Client: Which surface of the target are we trying to cover?

Consultant: The target is the molybdopterin synthase sulfur carrier subunit from Amniota. The surface combines a largely hydrophobic patch of strands, the neighboring loops and the C-terminal tail, which ends in two glycines. Every effect on binding that I describe is a computational prediction, and the structures too are computed rather than measured.

Client: Here is the target sequence: MVPRCQIDVLYFAKSAEIAGVRSETISVPQEIKASELWKELEMLHPGLADVRNQVIFAVRQEYVELGDQQLLLQPGDEVAIIPPISGG

And here is the starting design, a 71-residue minibinder: SSPLERRRRLGRKMLRHLRVQAREYVREYEARGESPVERLLEEMREVFEDFDPEIRAELDAEIDEFAEELR

Here is the predicted structure of the unmutated complex.
Amino acid sequence: MVPRCQIDVLYFAKSAEIAGVRSETISVPQEIKASELWKELEMLHPGLADVRNQVIFAVRQEYVELGDQQLLLQPGDEVAIIPPISGG
Amino acid sequence: SSPLERRRRLGRKMLRHLRVQAREYVREYEARGESPVERLLEEMREVFEDFDPEIRAELDAEIDEFAEELR
Repeated sequence: MVPRCQIDVLYFAKSAEIAGVRSETISVPQEIKASELWKELEMLHPGLADVRNQVIFAVRQEYVELGDQQLLLQPGDEVAIIPPISGG
Repeated sequence: SSPLERRRRLGRKMLRHLRVQAREYVREYEARGESPVERLLEEMREVFEDFDPEIRAELDAEIDEFAEELR
């Protein structure tokens, strides 16, 4: 059983519109793949699935690839969900 | 560092990344004879609209400077 910790998730622009909040605190496994963290966010906010392949993750201001990258989270870590710009 | 300073640092990192994206899109669109600059700037400002007012003002000023580089 992997220990869980509380992290702060920050949403911006379109991702905040989809989530309906600018930020929230969630409990997740302390060791978790980036893709698995994204799936937990999709379960909380199903509309995020629409932007899954477009967003950028940042953990403690460091960008993280959505995939099999293993994250080691600490309580109070900030995770930012940044939609890309497109120019139209 | 303070919560405000951490948020300021995050905003600056985000803007740096968005500037790289914007330059790539400007090159692609201009190669096709289009001008996306104002749409890209609007999208960039929207990213930061919910930041603390003083941080948002700082980021908007940086976006204004960036806009002059694109035009």

The best design so far serves as the template, and each step is compared with it. What happens with the binder mutations K13R, M14L and A22K?

Consultant: Predicted affinity decreases. All three sit in helix 1, but neither this variant nor the starting design can be placed reliably on the target, so there are no contacts to explain the difference. The starting design remains the template.

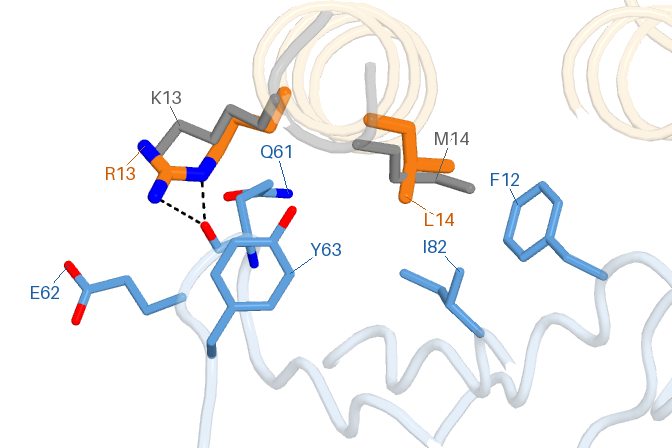
K13R and M14L beside target F12, Q61, E62, Y63 and I82, with old side chains gray, new ones orange and target residues blue. Only one of the repeated predictions is pictured each time, with dashes for its possible hydrogen bonds; some don't hold up in repeat predictions, and the text doesn't count them.

Client: What about K13L with P36N?

Consultant: Predicted affinity increases greatly, and the binder now has a well-defined position. In helix 1, L13 lies against target Q61, E62 and Y63, with a backbone hydrogen bond to Y63. N36, in a loop, meets target G87. Replacing a charged lysine with leucine may help the helix settle against the target loop, while removing proline may relax the binder's own loop. Their contributions can't be separated, and both enter the template.

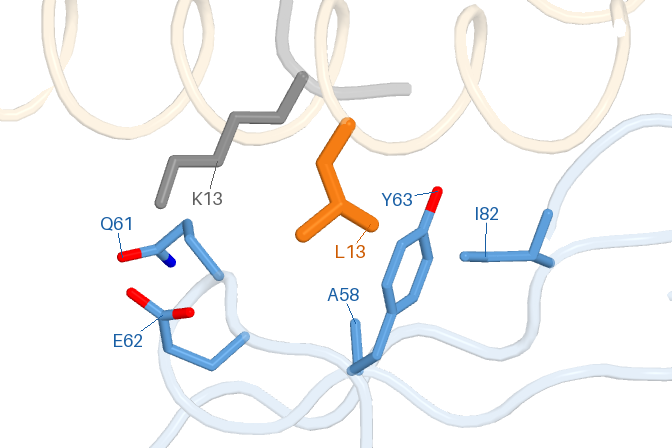
K13L with target A58, Q61, E62, Y63 and I82.

Client: How do L10T and F51Y fare?

Consultant: They bring a large decrease in predicted affinity, and the placement becomes uncertain. In the template, L10 of helix 1 rests on target F12 and A80, and loop residue F51 also touches F12. Both mutations add a hydroxyl, which probably suits this nonpolar patch poorly.

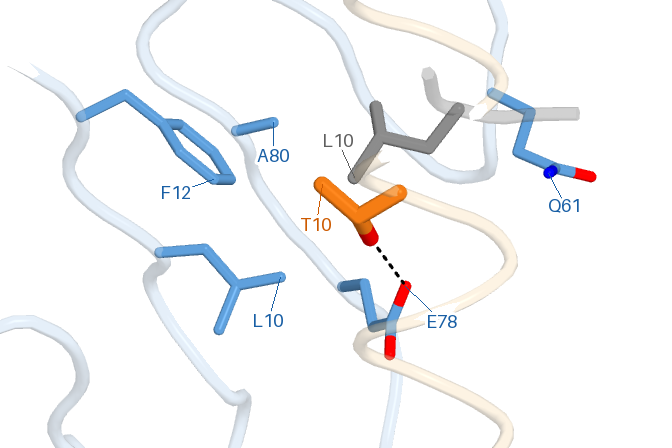
Binder mutation L10T near the target's own L10, F12, Q61, E78 and A80.

Client: And R9Y, Y29L and E43L together?

Consultant: Predicted affinity decreases sharply, leaving no dependable pose. Binder R9 forms a salt bridge with target E62 in the template, while E43, in helix 2, hydrogen-bonds to target S86 and G87. Tyrosine lacks the charge for the former role, and leucine's side chain cannot hydrogen-bond. Either loss could matter. Binder Y29 only grazes the tail, though its mutation may also contribute.

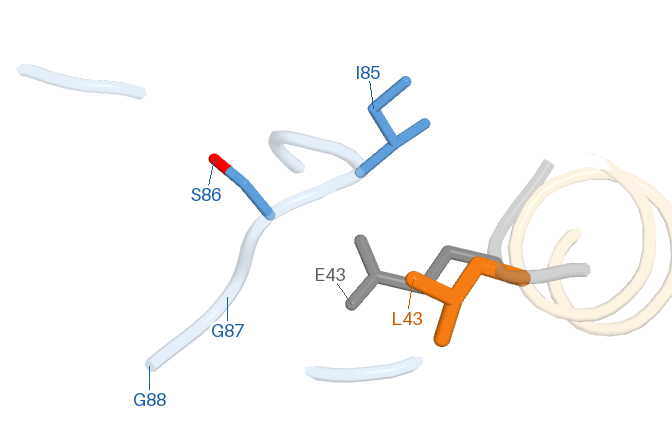
E43L beside target I85, S86, G87 and G88.

Client: The next step combines Q21I, Y25L and V47M.

Consultant: Predicted affinity increases, and all three are carried forward. In helix 1, I21 keeps contact with target I85 but gives up glutamine's hydrogen bond, and L25 touches target I85 as well as S86. In helix 2, M47 retains valine's contact with target P83 and also reaches F12. Elsewhere, binder R7 gains contact with target L10 and a salt bridge to E78, while binder H17 loses a backbone hydrogen bond to target Y63. Broader hydrophobic packing plausibly outweighs the losses.

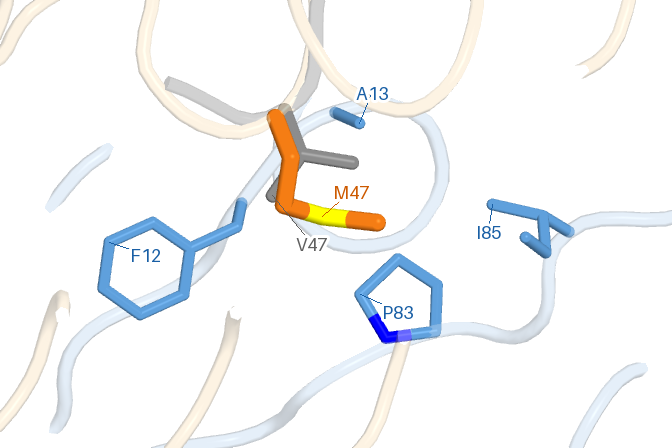
V47M with target F12, A13, P83 and I85.

Client: What if L18F is paired with I21Q, restoring the glutamine?

Consultant: The pair increases predicted affinity and joins the template. Where binder L18 touches only target I85, the larger F18 spans I82 and I85. Binder Q21 lies against target P84 and I85 and recovers its hydrogen bond to the I85 backbone. Binder M44 also gains target I85, although M47 trades target F12 and P83 for A13, and binder Y29 loses a hydrogen bond to the tail. The ring, the amide or both could be responsible.

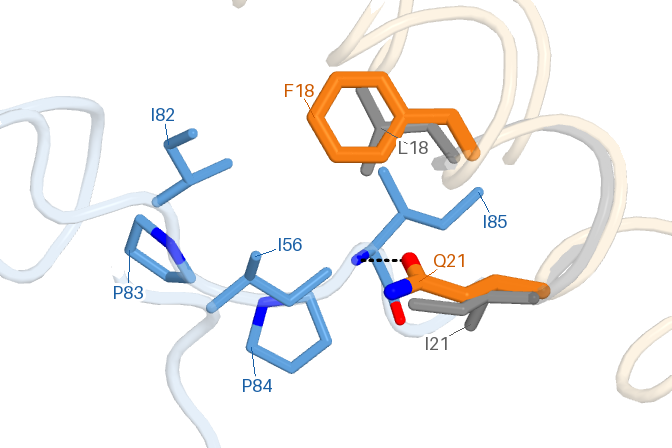
I21Q and L18F with target I56, I82, P83, P84 and I85.

Client: What do L13Y and L40I do?

Consultant: They decrease predicted affinity. Binder Y13 extends beyond leucine's partners, target Q61 and E62, to I56, A58 and Y63, and hydrogen-bonds to the Y63 backbone. In helix 2, however, I40 hardly reaches target I85 and G87, where leucine sits snugly, and binder R39 loses G87. Binder R6 and R9 also stop packing against target Q61. Those losses may outweigh the tyrosine's wider reach.

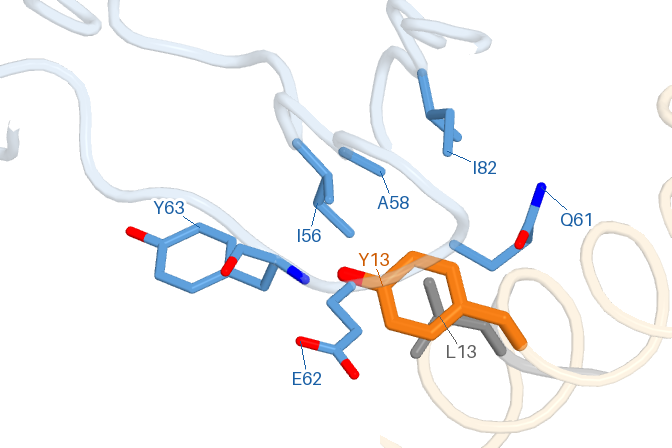
L13Y among target I56, A58, Q61, E62, Y63 and I82.

Client: How about E43W with D50Y?

Consultant: Here predicted affinity decreases. Binder W43 lies along the target from P83 to S86, but without glutamate's hydrogen bonds. Loop residue Y50 still touches target R22, but without aspartate's salt bridge. Binder F18 and L25 lose tail contacts too. Aromatic bulk seems a poor exchange for these polar interactions.

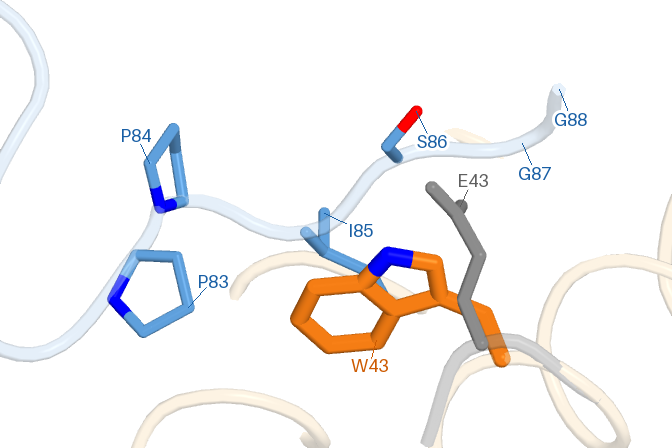
E43W beside the target tail from P83 to G88.

Client: And R7E with F18A?

Consultant: A large decrease in predicted affinity follows. Reversing the charge at binder position 7 removes the salt bridge to target E78 and may introduce repulsion. Alanine at 18 loses target I82 and scarcely reaches I85, probably leaving a gap. Binder M44 and M47 also lose their contacts with target I85 and A13, respectively.

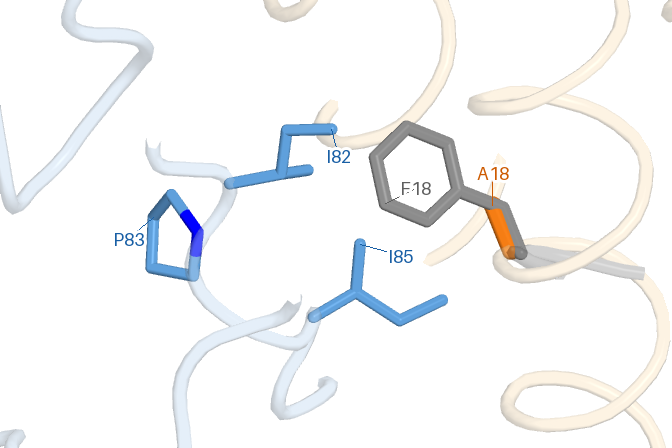
F18A with target I82, P83 and I85.

Client: Suppose L13Y comes with E49D instead.

Consultant: Predicted affinity decreases markedly. Binder Y13 touches target I56, E62 and Y63, again hydrogen-bonding to the Y63 backbone, but gives up Q61, which binder L10 picks up. Loop residue E49 only brushes target R22, and the shorter D49 has no stable partner. These modest changes don't explain so large a drop.

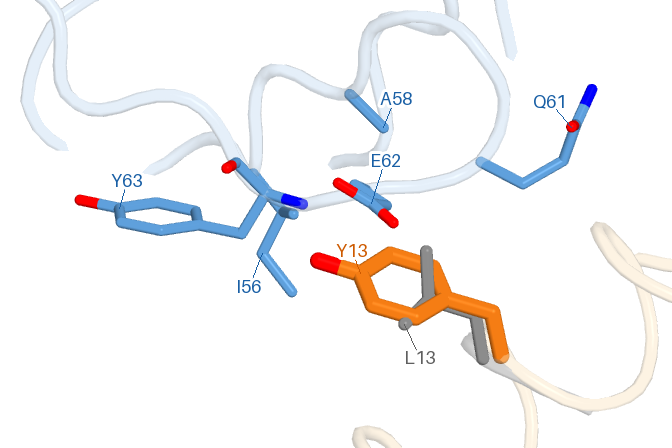
L13Y with target I56, A58, Q61, E62 and Y63.

Client: What comes of L13I and Q21I?

Consultant: There is a steep decrease in predicted affinity, and the pose is no longer trustworthy. Isoleucine branches close to the backbone, so at position 13 it may fit target Q61 and E62 less well than leucine. At 21, it cannot make the hydrogen bond to target I85. Still, I21 belongs to an earlier template with L18, so its effect may depend on its neighbors.

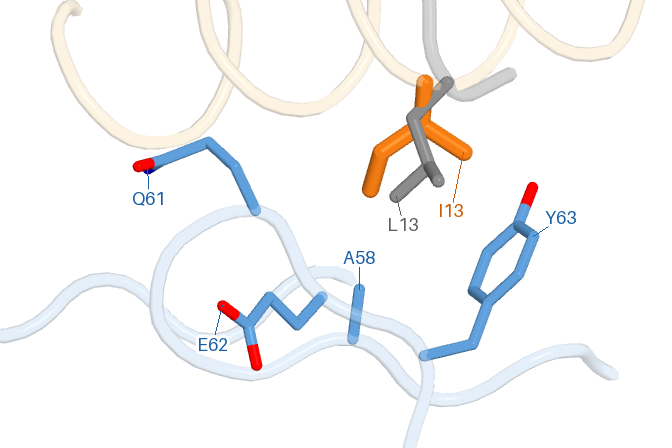
L13I overlaid on the template's pose, with target A58, Q61, E62 and Y63.

Client: Next, L10P and A22Y?

Consultant: Predicted affinity decreases greatly, with no reliable placement. Proline lacks the backbone amide hydrogen that a helix uses, so it likely distorts helix 1 just where binder L10 meets target F12 and A80. Binder A22 only skims target I85, and the effect of a bulky tyrosine there is unresolved.

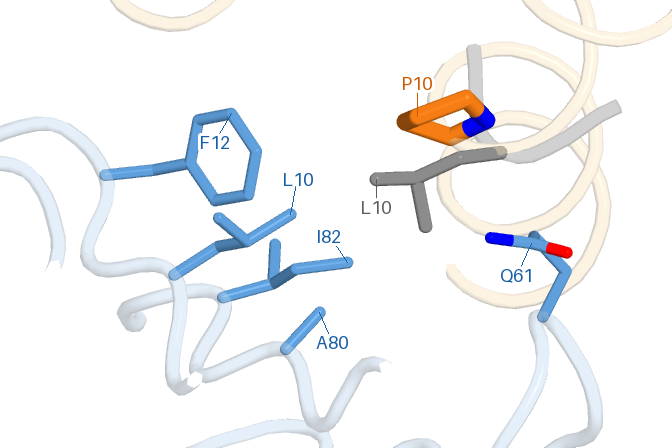
Binder mutation L10P near target L10, F12, Q61, A80 and I82.

Client: What is the result of A22L with E43H?

Consultant: It is a decrease in predicted affinity. Binder L22 finds no lasting contact. H43 keeps a hydrogen bond to the backbone of target S86, but lacks glutamate's bond to G87 and its contact with I85. Binder Y29 gains a hydrogen bond to target G87, yet binder Q21, L25 and R39 each lose some packing against the tail. Histidine appears to replace glutamate only in part.

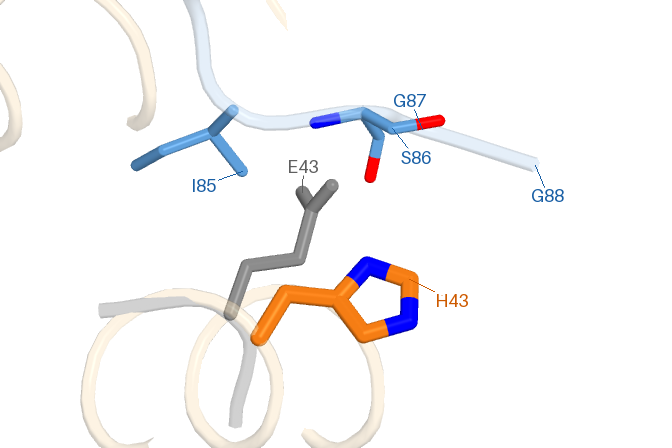
E43H with target I85, S86, G87 and G88.

Client: And Q21V with Y29A?

Consultant: Together they strongly decrease predicted affinity and leave the binding position unclear. Valine cannot reproduce the hydrogen bond from binder Q21 to target I85, and it is less comfortable in a helix. Binder Y29 has only glancing contact with the tail, but removing its ring could matter as well.

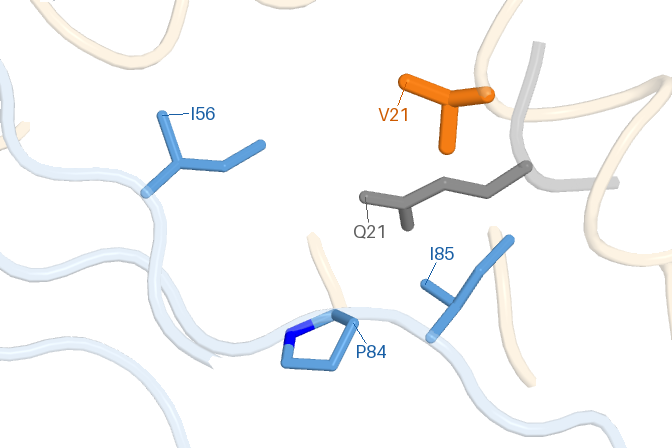
Q21V overlaid on the template's pose, with target I56, P84 and I85.

Client: How does the template respond to L13Q and M14I?

Consultant: Its predicted affinity decreases substantially. Binder Q13 makes hydrogen bonds with target Q61 and Y63, but leucine's packing against Q61 and E62 is gone. Binder I14 keeps target I82 and loses F12, both of which the longer methionine reaches. The new polar interactions apparently fail to compensate for the lost packing.

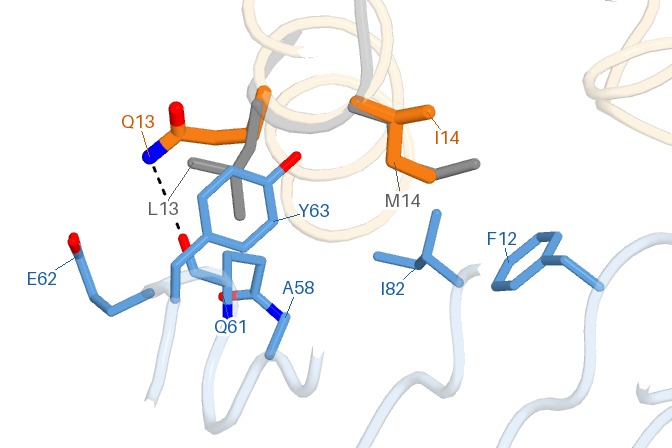
L13Q and M14I with target F12, A58, Q61, E62, Y63 and I82.

Client: What about R6Y and F51L?

Consultant: Predicted affinity decreases by a wide margin. In helix 1, R6 lies against target Q61 and forms a salt bridge with E78, whereas tyrosine hardly meets either. Binder L51 still contacts target F12. The lost salt bridge is the more visible explanation, though leucine may also cover F12 less well than phenylalanine.

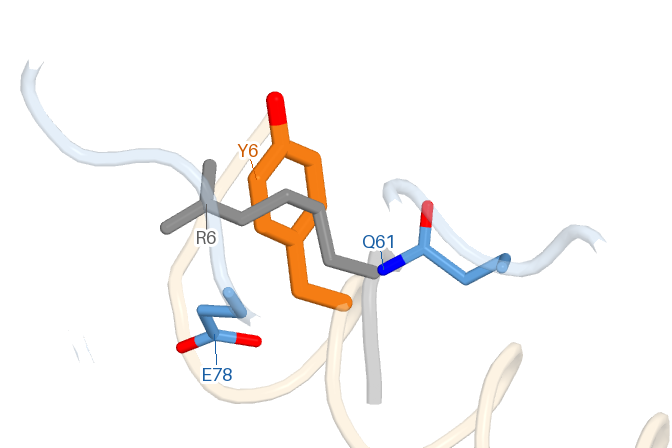
R6Y beside target Q61 and E78.

Client: And Q21I alongside A22K?

Consultant: The decrease in predicted affinity is large, and no convincing pose remains. Isoleucine removes the amide that bonds to the backbone of target I85, while lysine puts a long, charged side chain near that hydrophobic residue. Either might unsettle the tail.

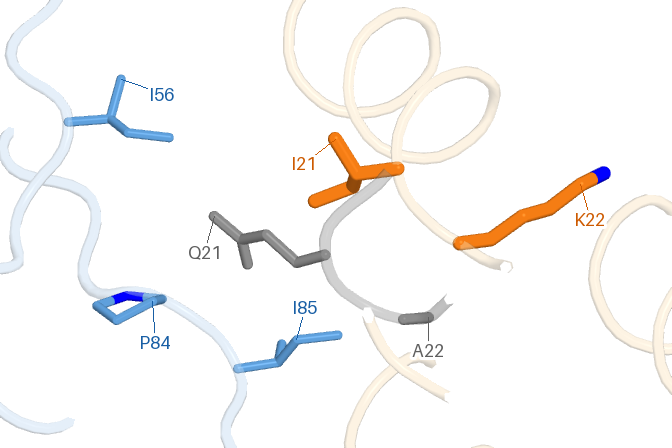
Q21I and A22K overlaid on the template's pose, with target I56, P84 and I85.

Client: What happens with R9Q, F18V and Y29Q?

Consultant: This step decreases predicted affinity. Binder Q9 still touches target Q61 but loses arginine's hydrogen bond, and V18 keeps target I85 but not I82. Binder Q29 gains a hydrogen bond to the backbone of target G87, while binder R39, L40 and M44 each lose a tail contact. Looser packing overall is a plausible cause.

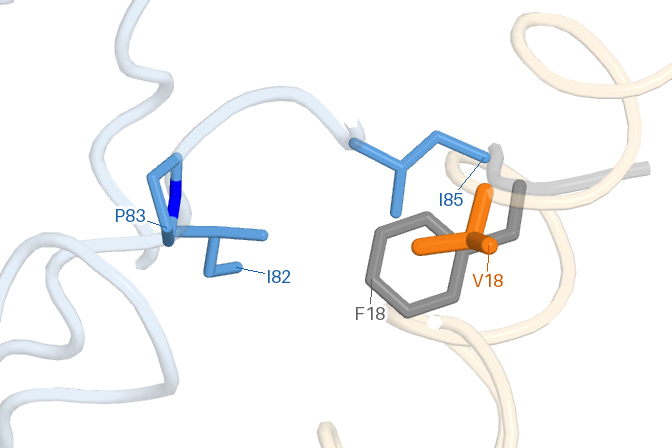
F18V with target I82, P83 and I85.

Client: Which design comes out best overall?

Consultant: The template formed by L18F and I21Q, which has a confidently modelled interface and a predicted affinity far above the starting design's. It carries K13L, L18F, Y25L, P36N and V47M, with position 21 back at glutamine.

Its sequence is: SSPLERRRRLGRLMLRHFRVQARELVREYEARGESNVERLLEEMREMFEDFDPEIRAELDAEIDEFAEELR

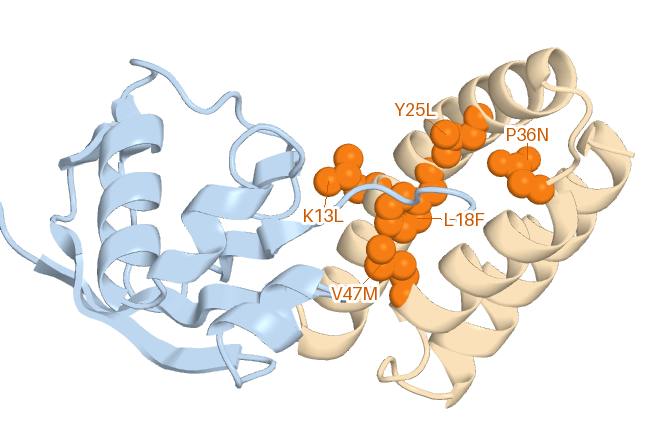
The whole final complex, with the target pale blue, the binder pale orange and side chains that differ from the start as orange spheres.

Client: So what does this target want from a binder?

Consultant: The predictions favor a hydrophobic face on helix 1: binder L10 against target F12 and A80, binder M14 across target F12 and I82, and an aromatic residue at 18 spanning target I82 and I85. Binder F51 adds cover for target F12, and leucine at 13 suits the target's Q61 and E62 loop.

Along the tail, they favor nonpolar side chains at binder positions 25, 40 and 44 around target I85, with binder Q21 and E43 hydrogen-bonding to the tail's backbone. At the edges, they favor complementary charges: binder R6 and R7 for target E78, and binder D50 for target R22.

Because the mutations come in groups, these preferences are inferences. With that caution, the predictions argue against threonine or proline at binder position 10, smaller residues at 18, replacing leucine at 13, and trading salt bridges or hydrogen bonds to the tail for aromatic bulk.